Mutating a nanobody against an SPP1-family phage head-tail adaptor

The nanobody covered a patch of strands and adjoining loops on a putative SPP1-family phage head-tail adaptor from Rhizobiaceae, where aromatic and aliphatic side chains lay among charged ones. Every structure and outcome described here was computed, and none was measured.

Target: MRTDTIDPGRMTARMELERPVDTPDGQGGISRAFVSAGALWTLIEPRVALITERAGEKIEHLEHDVWIRHRTDVSVGMRFRKGARLLAILSAFDPDESRRYLVCRCRETLR

Starting nanobody: DVQLQASGGGSVQAGGSLRLSCVASQNVSSFIWIGWYRQVPGSQRERVALIFEELIYYAGSVEGRFTISRDNAKNSIYLQMNNLKPEDSAVYYCRAFVDNWYWGQGTQVTVSS

Backbone model:
């Protein structure tokens, strides 16, 4: 049974999971791109808005806990995407250790 | 629009029990996500317990001591808190998702040693 064909129950947002791919840029650094790891159903649980400063500029971040069905291929550095909306995965854990769900702590940067 | 009113907080000695109630303005049987959060001043709100589909989740610090339940006939969500500890002192908030996310107003729980 494929996860993208399972009745999501109460999960309401369809998003693309993306994996980072780093390649050398020819100048001693890396170039990061993202490739799809498939679409999935999510439930986005908003948590908090944070404001940080970098080089004198205020940057607003939203933090979300994103609930998905359990899977083994989710890690820090991946992200969820829906159009222009990007949710970077900062950590992931199985909330009750039953292998039914993952909770992905995510950050979304706003302008 | 959904309104949530939490109550049942109070002061209790360590080892005691309290039962929090959250009464909803709409039928709780339609709620996709129901839960309780708590907040100590200066900290972010912490997820304590929730019901989501067949999942009943508890934070590790409260597992075995707290029980979340839903009573559809009374449009209520409960948090039974047993064997309370001073570190459980916080403002407790109920939260629900139906068509959007809604917070209840907080109710204070104070556990003295």
């Amino acid at each position: 049974m494929r996860t993208d064909t399972i009745d999501p129950g109460r999960m309401t947002a369809r998003m693309e999971l993306e994996r980072p791919v780093d390649t050398p840029d020819g100048q001693g650094g890396i170039s990061r791109a993202f490739v799809s790891a498939g679409a999935l159903w999510t439930l986005i649980e908003p948590r908090v808005a944070l404001i940080t400063e970098r080089a004198g500029e205020k940057i607003e971040h939203l933090e979300h806990d994103v609930w998905i069905r359990h899977r083994t291929d989710v890690s820090v550095g991946m992200r969820f995407r829906k159009g222009a909306r990007l949710l970077a995965i900062l950590s992931a854990f199985d909330p009750d250790e039953s292998r039914r769900y993952l909770v992905c702590r995510c950050r979304e940067t706003l302008r | 629009d959904v309104q949530l009113q939490a109550s049942g907080g109070g002061s209790v000695q360590a080892g005691g029990s309290l039962r929090l109630s959250c009464v909803a303005s709409q039928n709780v049987s339609s709620f996709i996500w129901i839960g309780w959060y708590r907040q100590v001043p200066g900290s972010q709100r912490e997820r304590v317990a929730l019901i989501f589909e067949e999942l009943i989740y508890y934070a590790g610090s409260v597992e075995g001591r707290f029980t979340i339940s839903r009573d559809n006939a009374k449009n209520s969500i409960y948090l039974q808190m047993n064997n309370l500890k001073p570190e459980d002192s916080a403002v407790y908030y109920c939260r629900a998702f139906v068509d959007n996310w809604y917070w209840g107003q907080g109710t204070q729980v104070t556990v003295s040693s």

Numbering runs sequentially along each chain, without an antibody scheme. Each round mutated the parent, meaning the best design so far, and was compared with it.

1. E53Q, L55D, Y57S and W101N together were predicted to diminish binding greatly, and no reliable pose emerged. In the parent, binder E53 had paired with target R69, L55 had touched W67, D96 and Y101, Y57 had rested on P95, and W101 had covered the strand from L43 to P46. Removing so much nonpolar surface was a plausible cause.

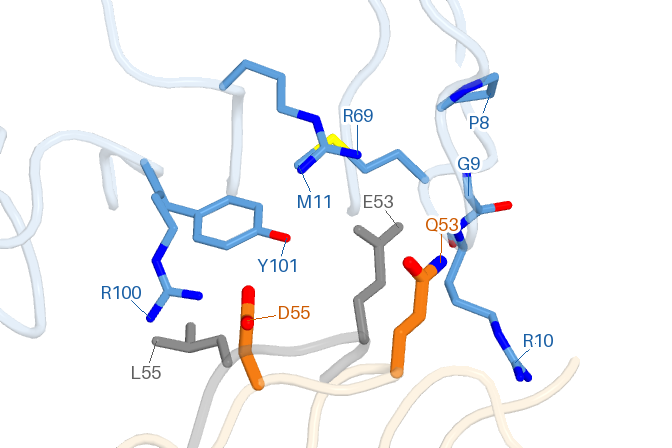
E53Q and L55D overlaid on the parent's pose near target R10, R69 and Y101, with old side chains gray, new ones orange and target residues blue. These views use one predicted model apiece and draw its polar contacts as dashes; the description keeps to bonds found in a majority of the models.

2. L55F with R95L gave a large predicted loss, leaving the placement uncertain. Binder R95 in CDR3 had formed a salt bridge with target E45 and a hydrogen bond to the P46 backbone. Leucine could supply neither, although the bulkier ring at 55 may also have contributed.

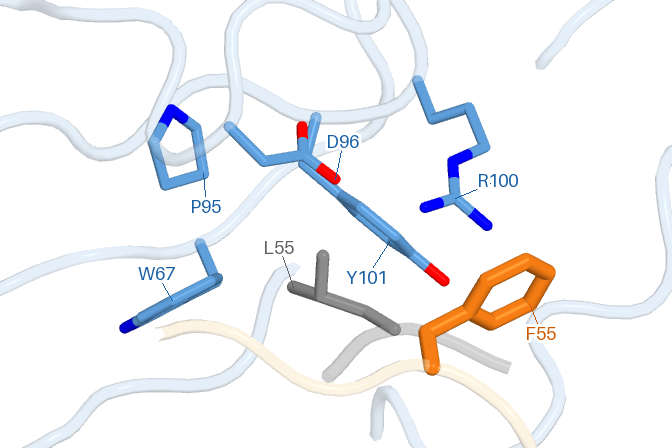
L55F overlaid on the parent's pose beside target W67, D96 and Y101.

3. F52P alone made a far poorer predicted binder, with no dependable pose. The CDR2 phenylalanine had nestled among target M11, L43, W67 and Y101. Proline probably left this hydrophobic site unfilled, and may have distorted the backbone.

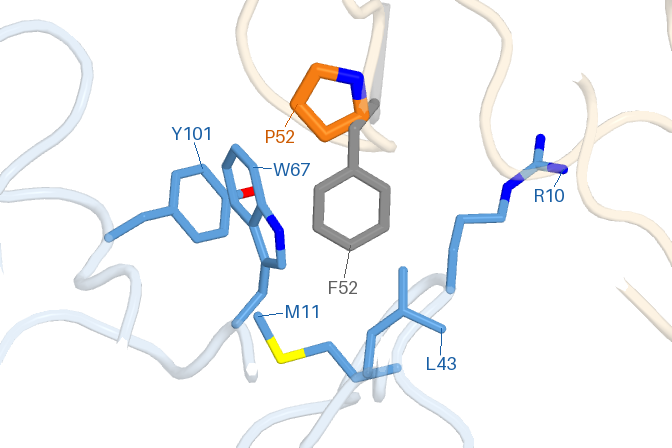
F52P overlaid on the parent's pose among target M11, L43, W67 and Y101.

4. W33Y, E53T, L55P and Y57F underperformed badly in silico, and the complex could not be modelled with confidence. Binder W33 in CDR1 had lain against target L43, E45 and W67. Its replacement coincided with a proline entering CDR2, so no single cause could be identified.

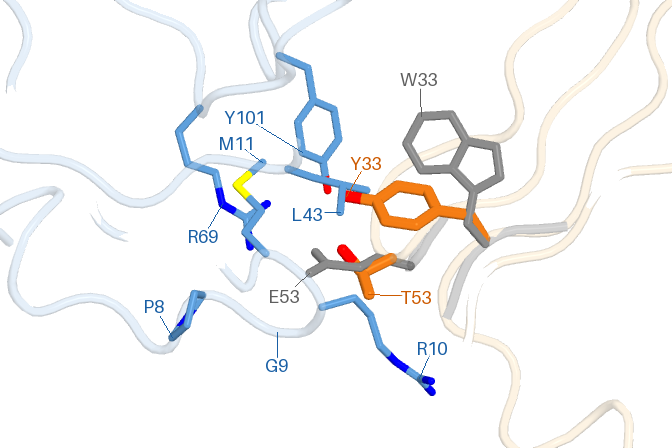
W33Y and E53T overlaid on the parent's pose near target R10, L43 and R69.

5. W33F with E53I was predicted to boost binding, and this variant became the parent. Binder F33 kept the tryptophan's contacts with target L43, E45 and W67. I53 gave up the glutamate's contact with R10, its salt bridge to R69 and its hydrogen bond to Y101, packing instead against I6 and Y101. Neighbouring binder E54 now leaned on Y101 and hydrogen-bonded to it, while binder R95 came near the like-charged target R47. Nonpolar packing may have outweighed the lost ion pair, but neither mutation was tested alone.

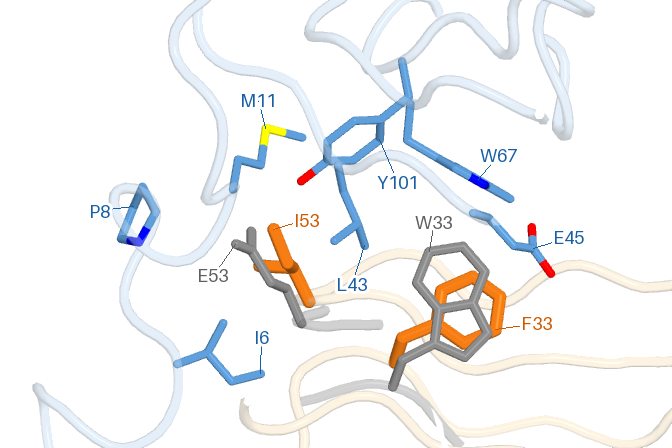
E53I and W33F with target I6, L43, E45, W67 and Y101.

6. D99G was predicted to be beneficial and was carried forward. Neither aspartate nor glycine at this CDR3 position touched the target consistently, so the contacts did not explain the gain.

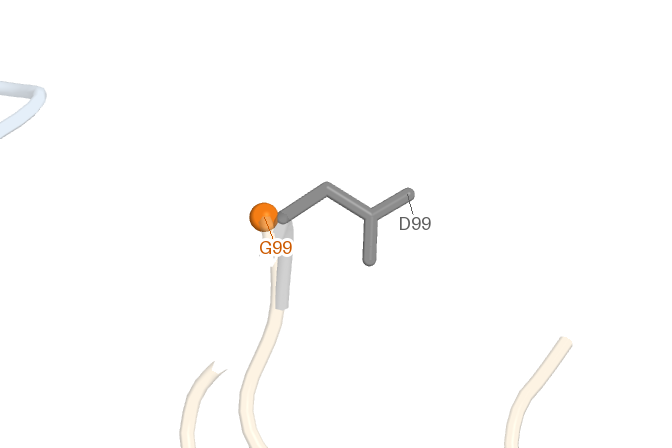
D99G, with no target residue close enough to be drawn.

7. S30T, F33L, E54Y and L55V brought a large predicted loss and no credible pose. Binder S30 had made no lasting contact, but E54 had held target R100 in a salt bridge that tyrosine could not form. The smaller side chains at 33 and 55 may also have loosened packing around target W67 and Y101.

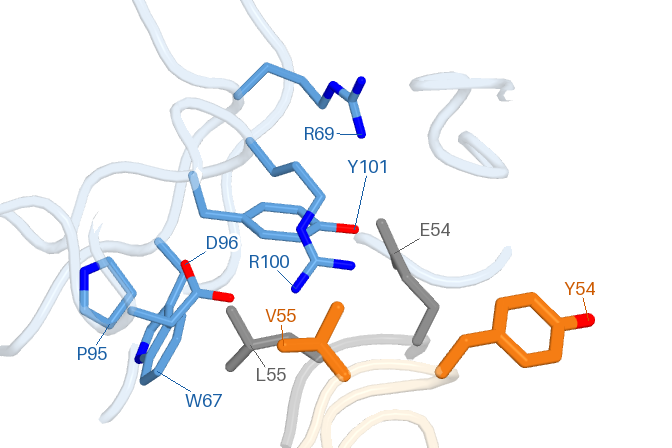
L55V and E54Y overlaid on the parent's pose near target D96, R100 and Y101.

8. F52L underperformed in silico. Leucine still touched target W67 and Y101 but no longer reached M11 or L43. Binder F33 also lost contact with target E45, and E54 lost its bridge to R100, suggesting that the smaller side chain unsettled its neighbours.

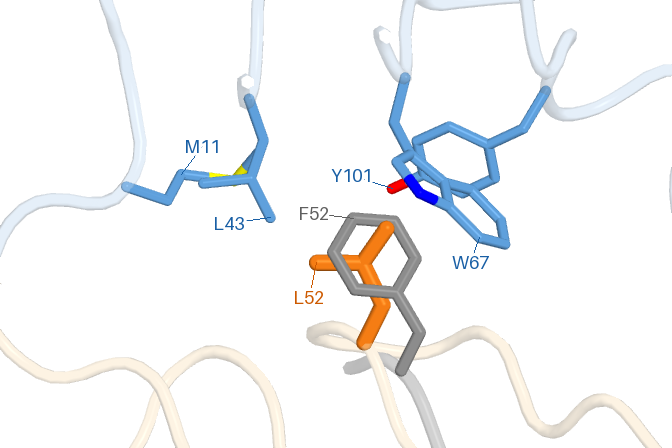
F52L among target M11, L43, W67 and Y101.

9. I32V, F33Y, F52L and L55Y were predicted to be strongly deleterious, yielding no trustworthy pose. Binder I32 had rested on target R10. Shortening it and adding a hydroxyl at 33, near target L43 and W67, might have compounded the cost of F52L, though the effects were inseparable.

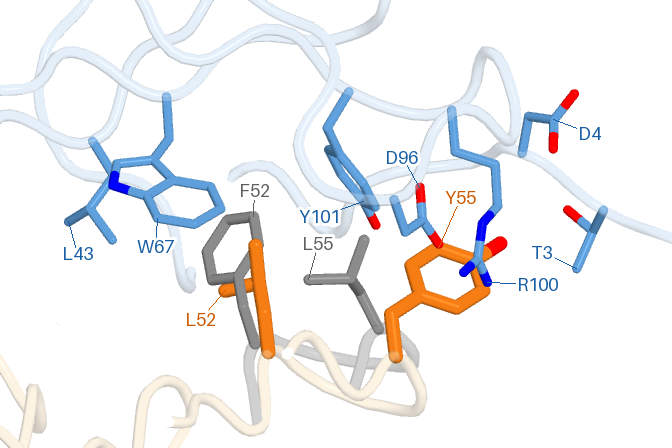
F52L and L55Y overlaid on the parent's pose near target W67, D96 and Y101.

10. E54Y by itself was predicted to diminish binding sharply. The tyrosine hydrogen-bonded to target T5, abandoning the glutamate's salt bridge with R100 and its contacts with Y101. This suggested that the position needed a negative charge, and that this mutation could have accounted for much of round 7.

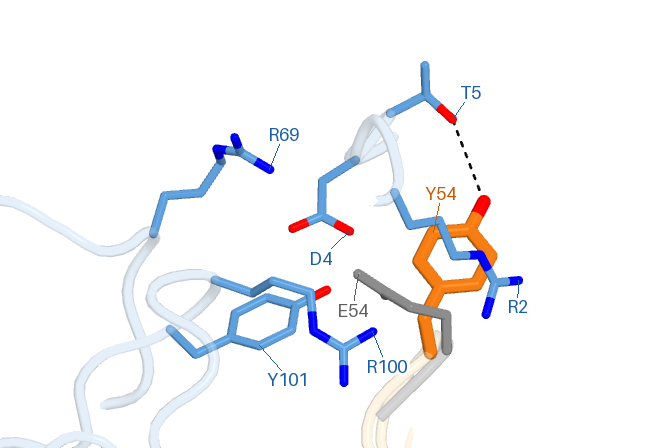
E54Y with target T5, R100 and Y101.

11. F33N, F52M, F97T and W101N produced a much poorer predicted binder whose pose was unresolved. All the replaced aromatics had touched target L43, with binder F97 also reaching T12 and W101 hydrogen-bonding to the I44 backbone. Smaller, mostly polar replacements probably stripped the interface of its hydrophobic centre.

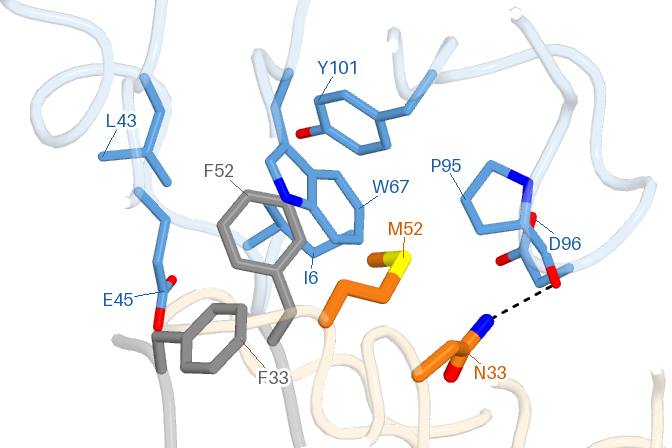
F52M and F33N near target L43, E45, W67 and Y101.

12. S29D, E54M, L55W and R95M fell far below the parent in silico, without a convincing pose. Binder S29 had no regular partner, and L55 had touched target D96 and Y101. The methionines removed the charges that paired with target R100 and E45, a likely reason for the loss.

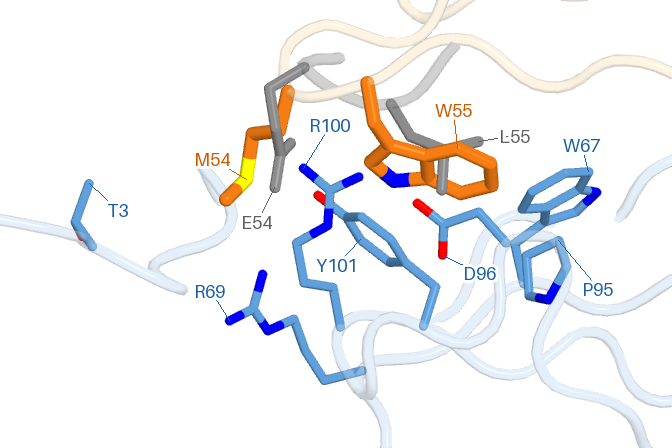
L55W and E54M overlaid on the parent's pose near target D96, R100 and Y101.

13. F33L alone gave a predicted loss. Leucine kept contact with target L43 and W67 but not with E45. A flat aromatic ring appeared to fill this part of the strand surface better than a branched chain.

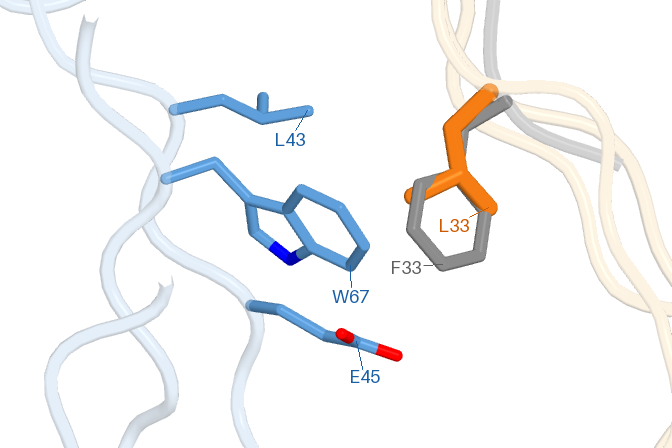
F33L against target L43, E45 and W67.

14. S29D, E54P, L55K and Y57F were predicted to be highly deleterious, and no pose could be trusted. Proline removed the acid facing target R100, while lysine placed a positive charge near that arginine. Either could have mattered, as could the lost hydroxyl of binder Y57 beside target P95.

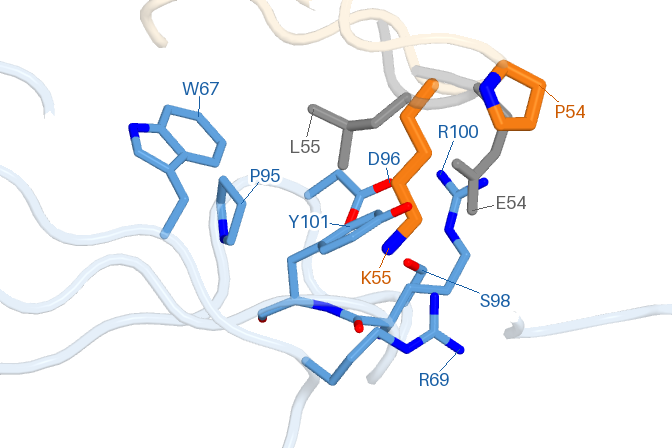
L55K and E54P overlaid on the parent's pose near target D96, R100 and Y101.

15. I32L, F52L, E54D and L55Y outperformed the parent in silico and were adopted. Binder L32 touched target L43, whereas I32 had touched R10. D54 kept the salt bridge to R100 but released Y101. Y55 retained the leucine's packing on D96 and Y101, adding contact with R100 and a hydrogen bond to D96. Framework R47 of the binder gained contact with target W67. As in round 8, L52 reached only W67 and Y101, and F33 lost E45, so the other mutations presumably compensated. F52L and L55Y had also appeared together in round 9, which showed how much their company mattered.

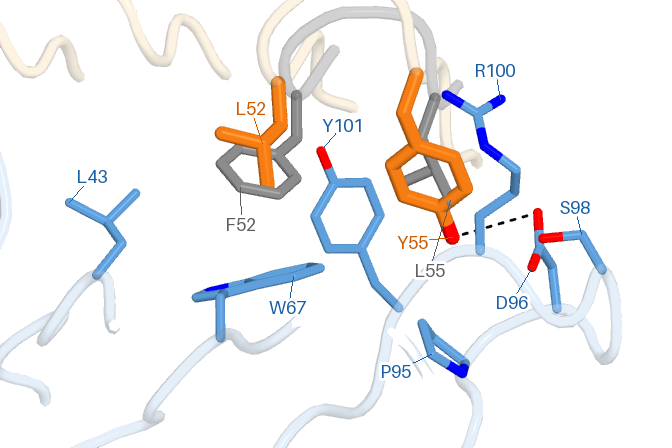
L55Y and F52L with target W67, D96, R100 and Y101.

16. Y57H was predicted to be neutral, and the parent was retained. Histidine packed against target P95 and D96 as tyrosine had, and added a hydrogen bond to the P95 backbone without evident benefit. Either ring seemed adequate here.

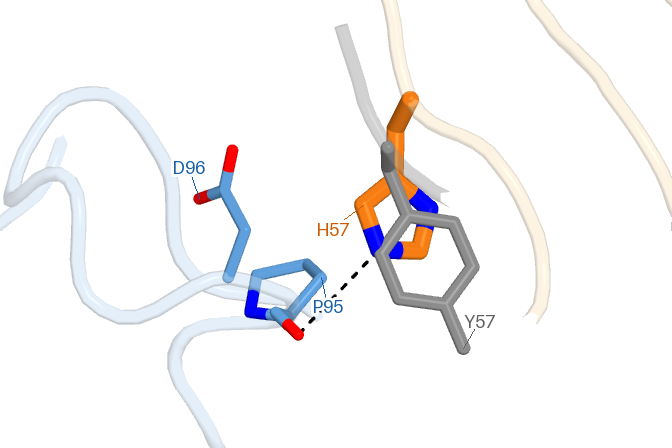
Y57H beside target P95 and D96.

The best design came from round 15 and carried I32L, W33F, F52L, E53I, E54D, L55Y and D99G. It was a far better predicted binder than the start, although its modelled interface was only moderately confident.

Final nanobody: DVQLQASGGGSVQAGGSLRLSCVASQNVSSFLFIGWYRQVPGSQRERVALILIDYIYYAGSVEGRFTISRDNAKNSIYLQMNNLKPEDSAVYYCRAFVGNWYWGQGTQVTVSS

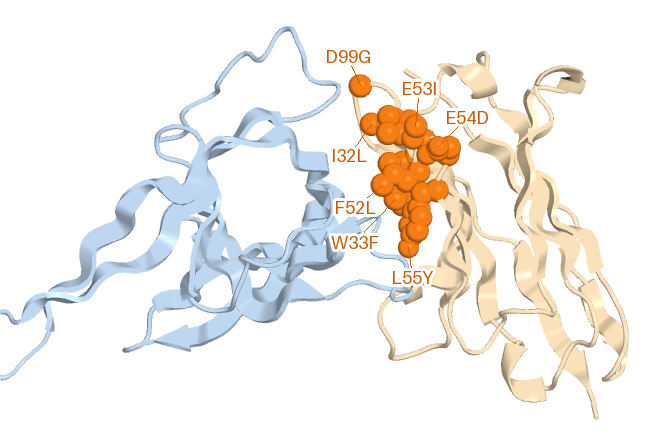
The final complex, with the target pale blue, the binder pale orange and side chains that differ from the start as orange spheres.

The predictions favored hydrophobic cover over target L43, W67 and Y101, supplied by binder positions 32, 33, 50, 52, 97 and 101. Phenylalanine was preferred to leucine at 33, and leucine at 52 was favored only with accompanying changes. Around this centre, the models favored an acid at 54 facing target R100, tyrosine at 55 against D96 in the final combination, and tyrosine or histidine at 57 over P95. Binder Y37, R47 and R95 met target E45, with that R47 also pairing with D65, although none was mutated alone. The acid at 53 appeared dispensable, and glycine was favored at 99 for reasons the contacts did not reveal. The predictions argued against proline at 52, removing the charge at 54, and sets of mutations that removed R95 or exchanged the central aromatics for small polar residues.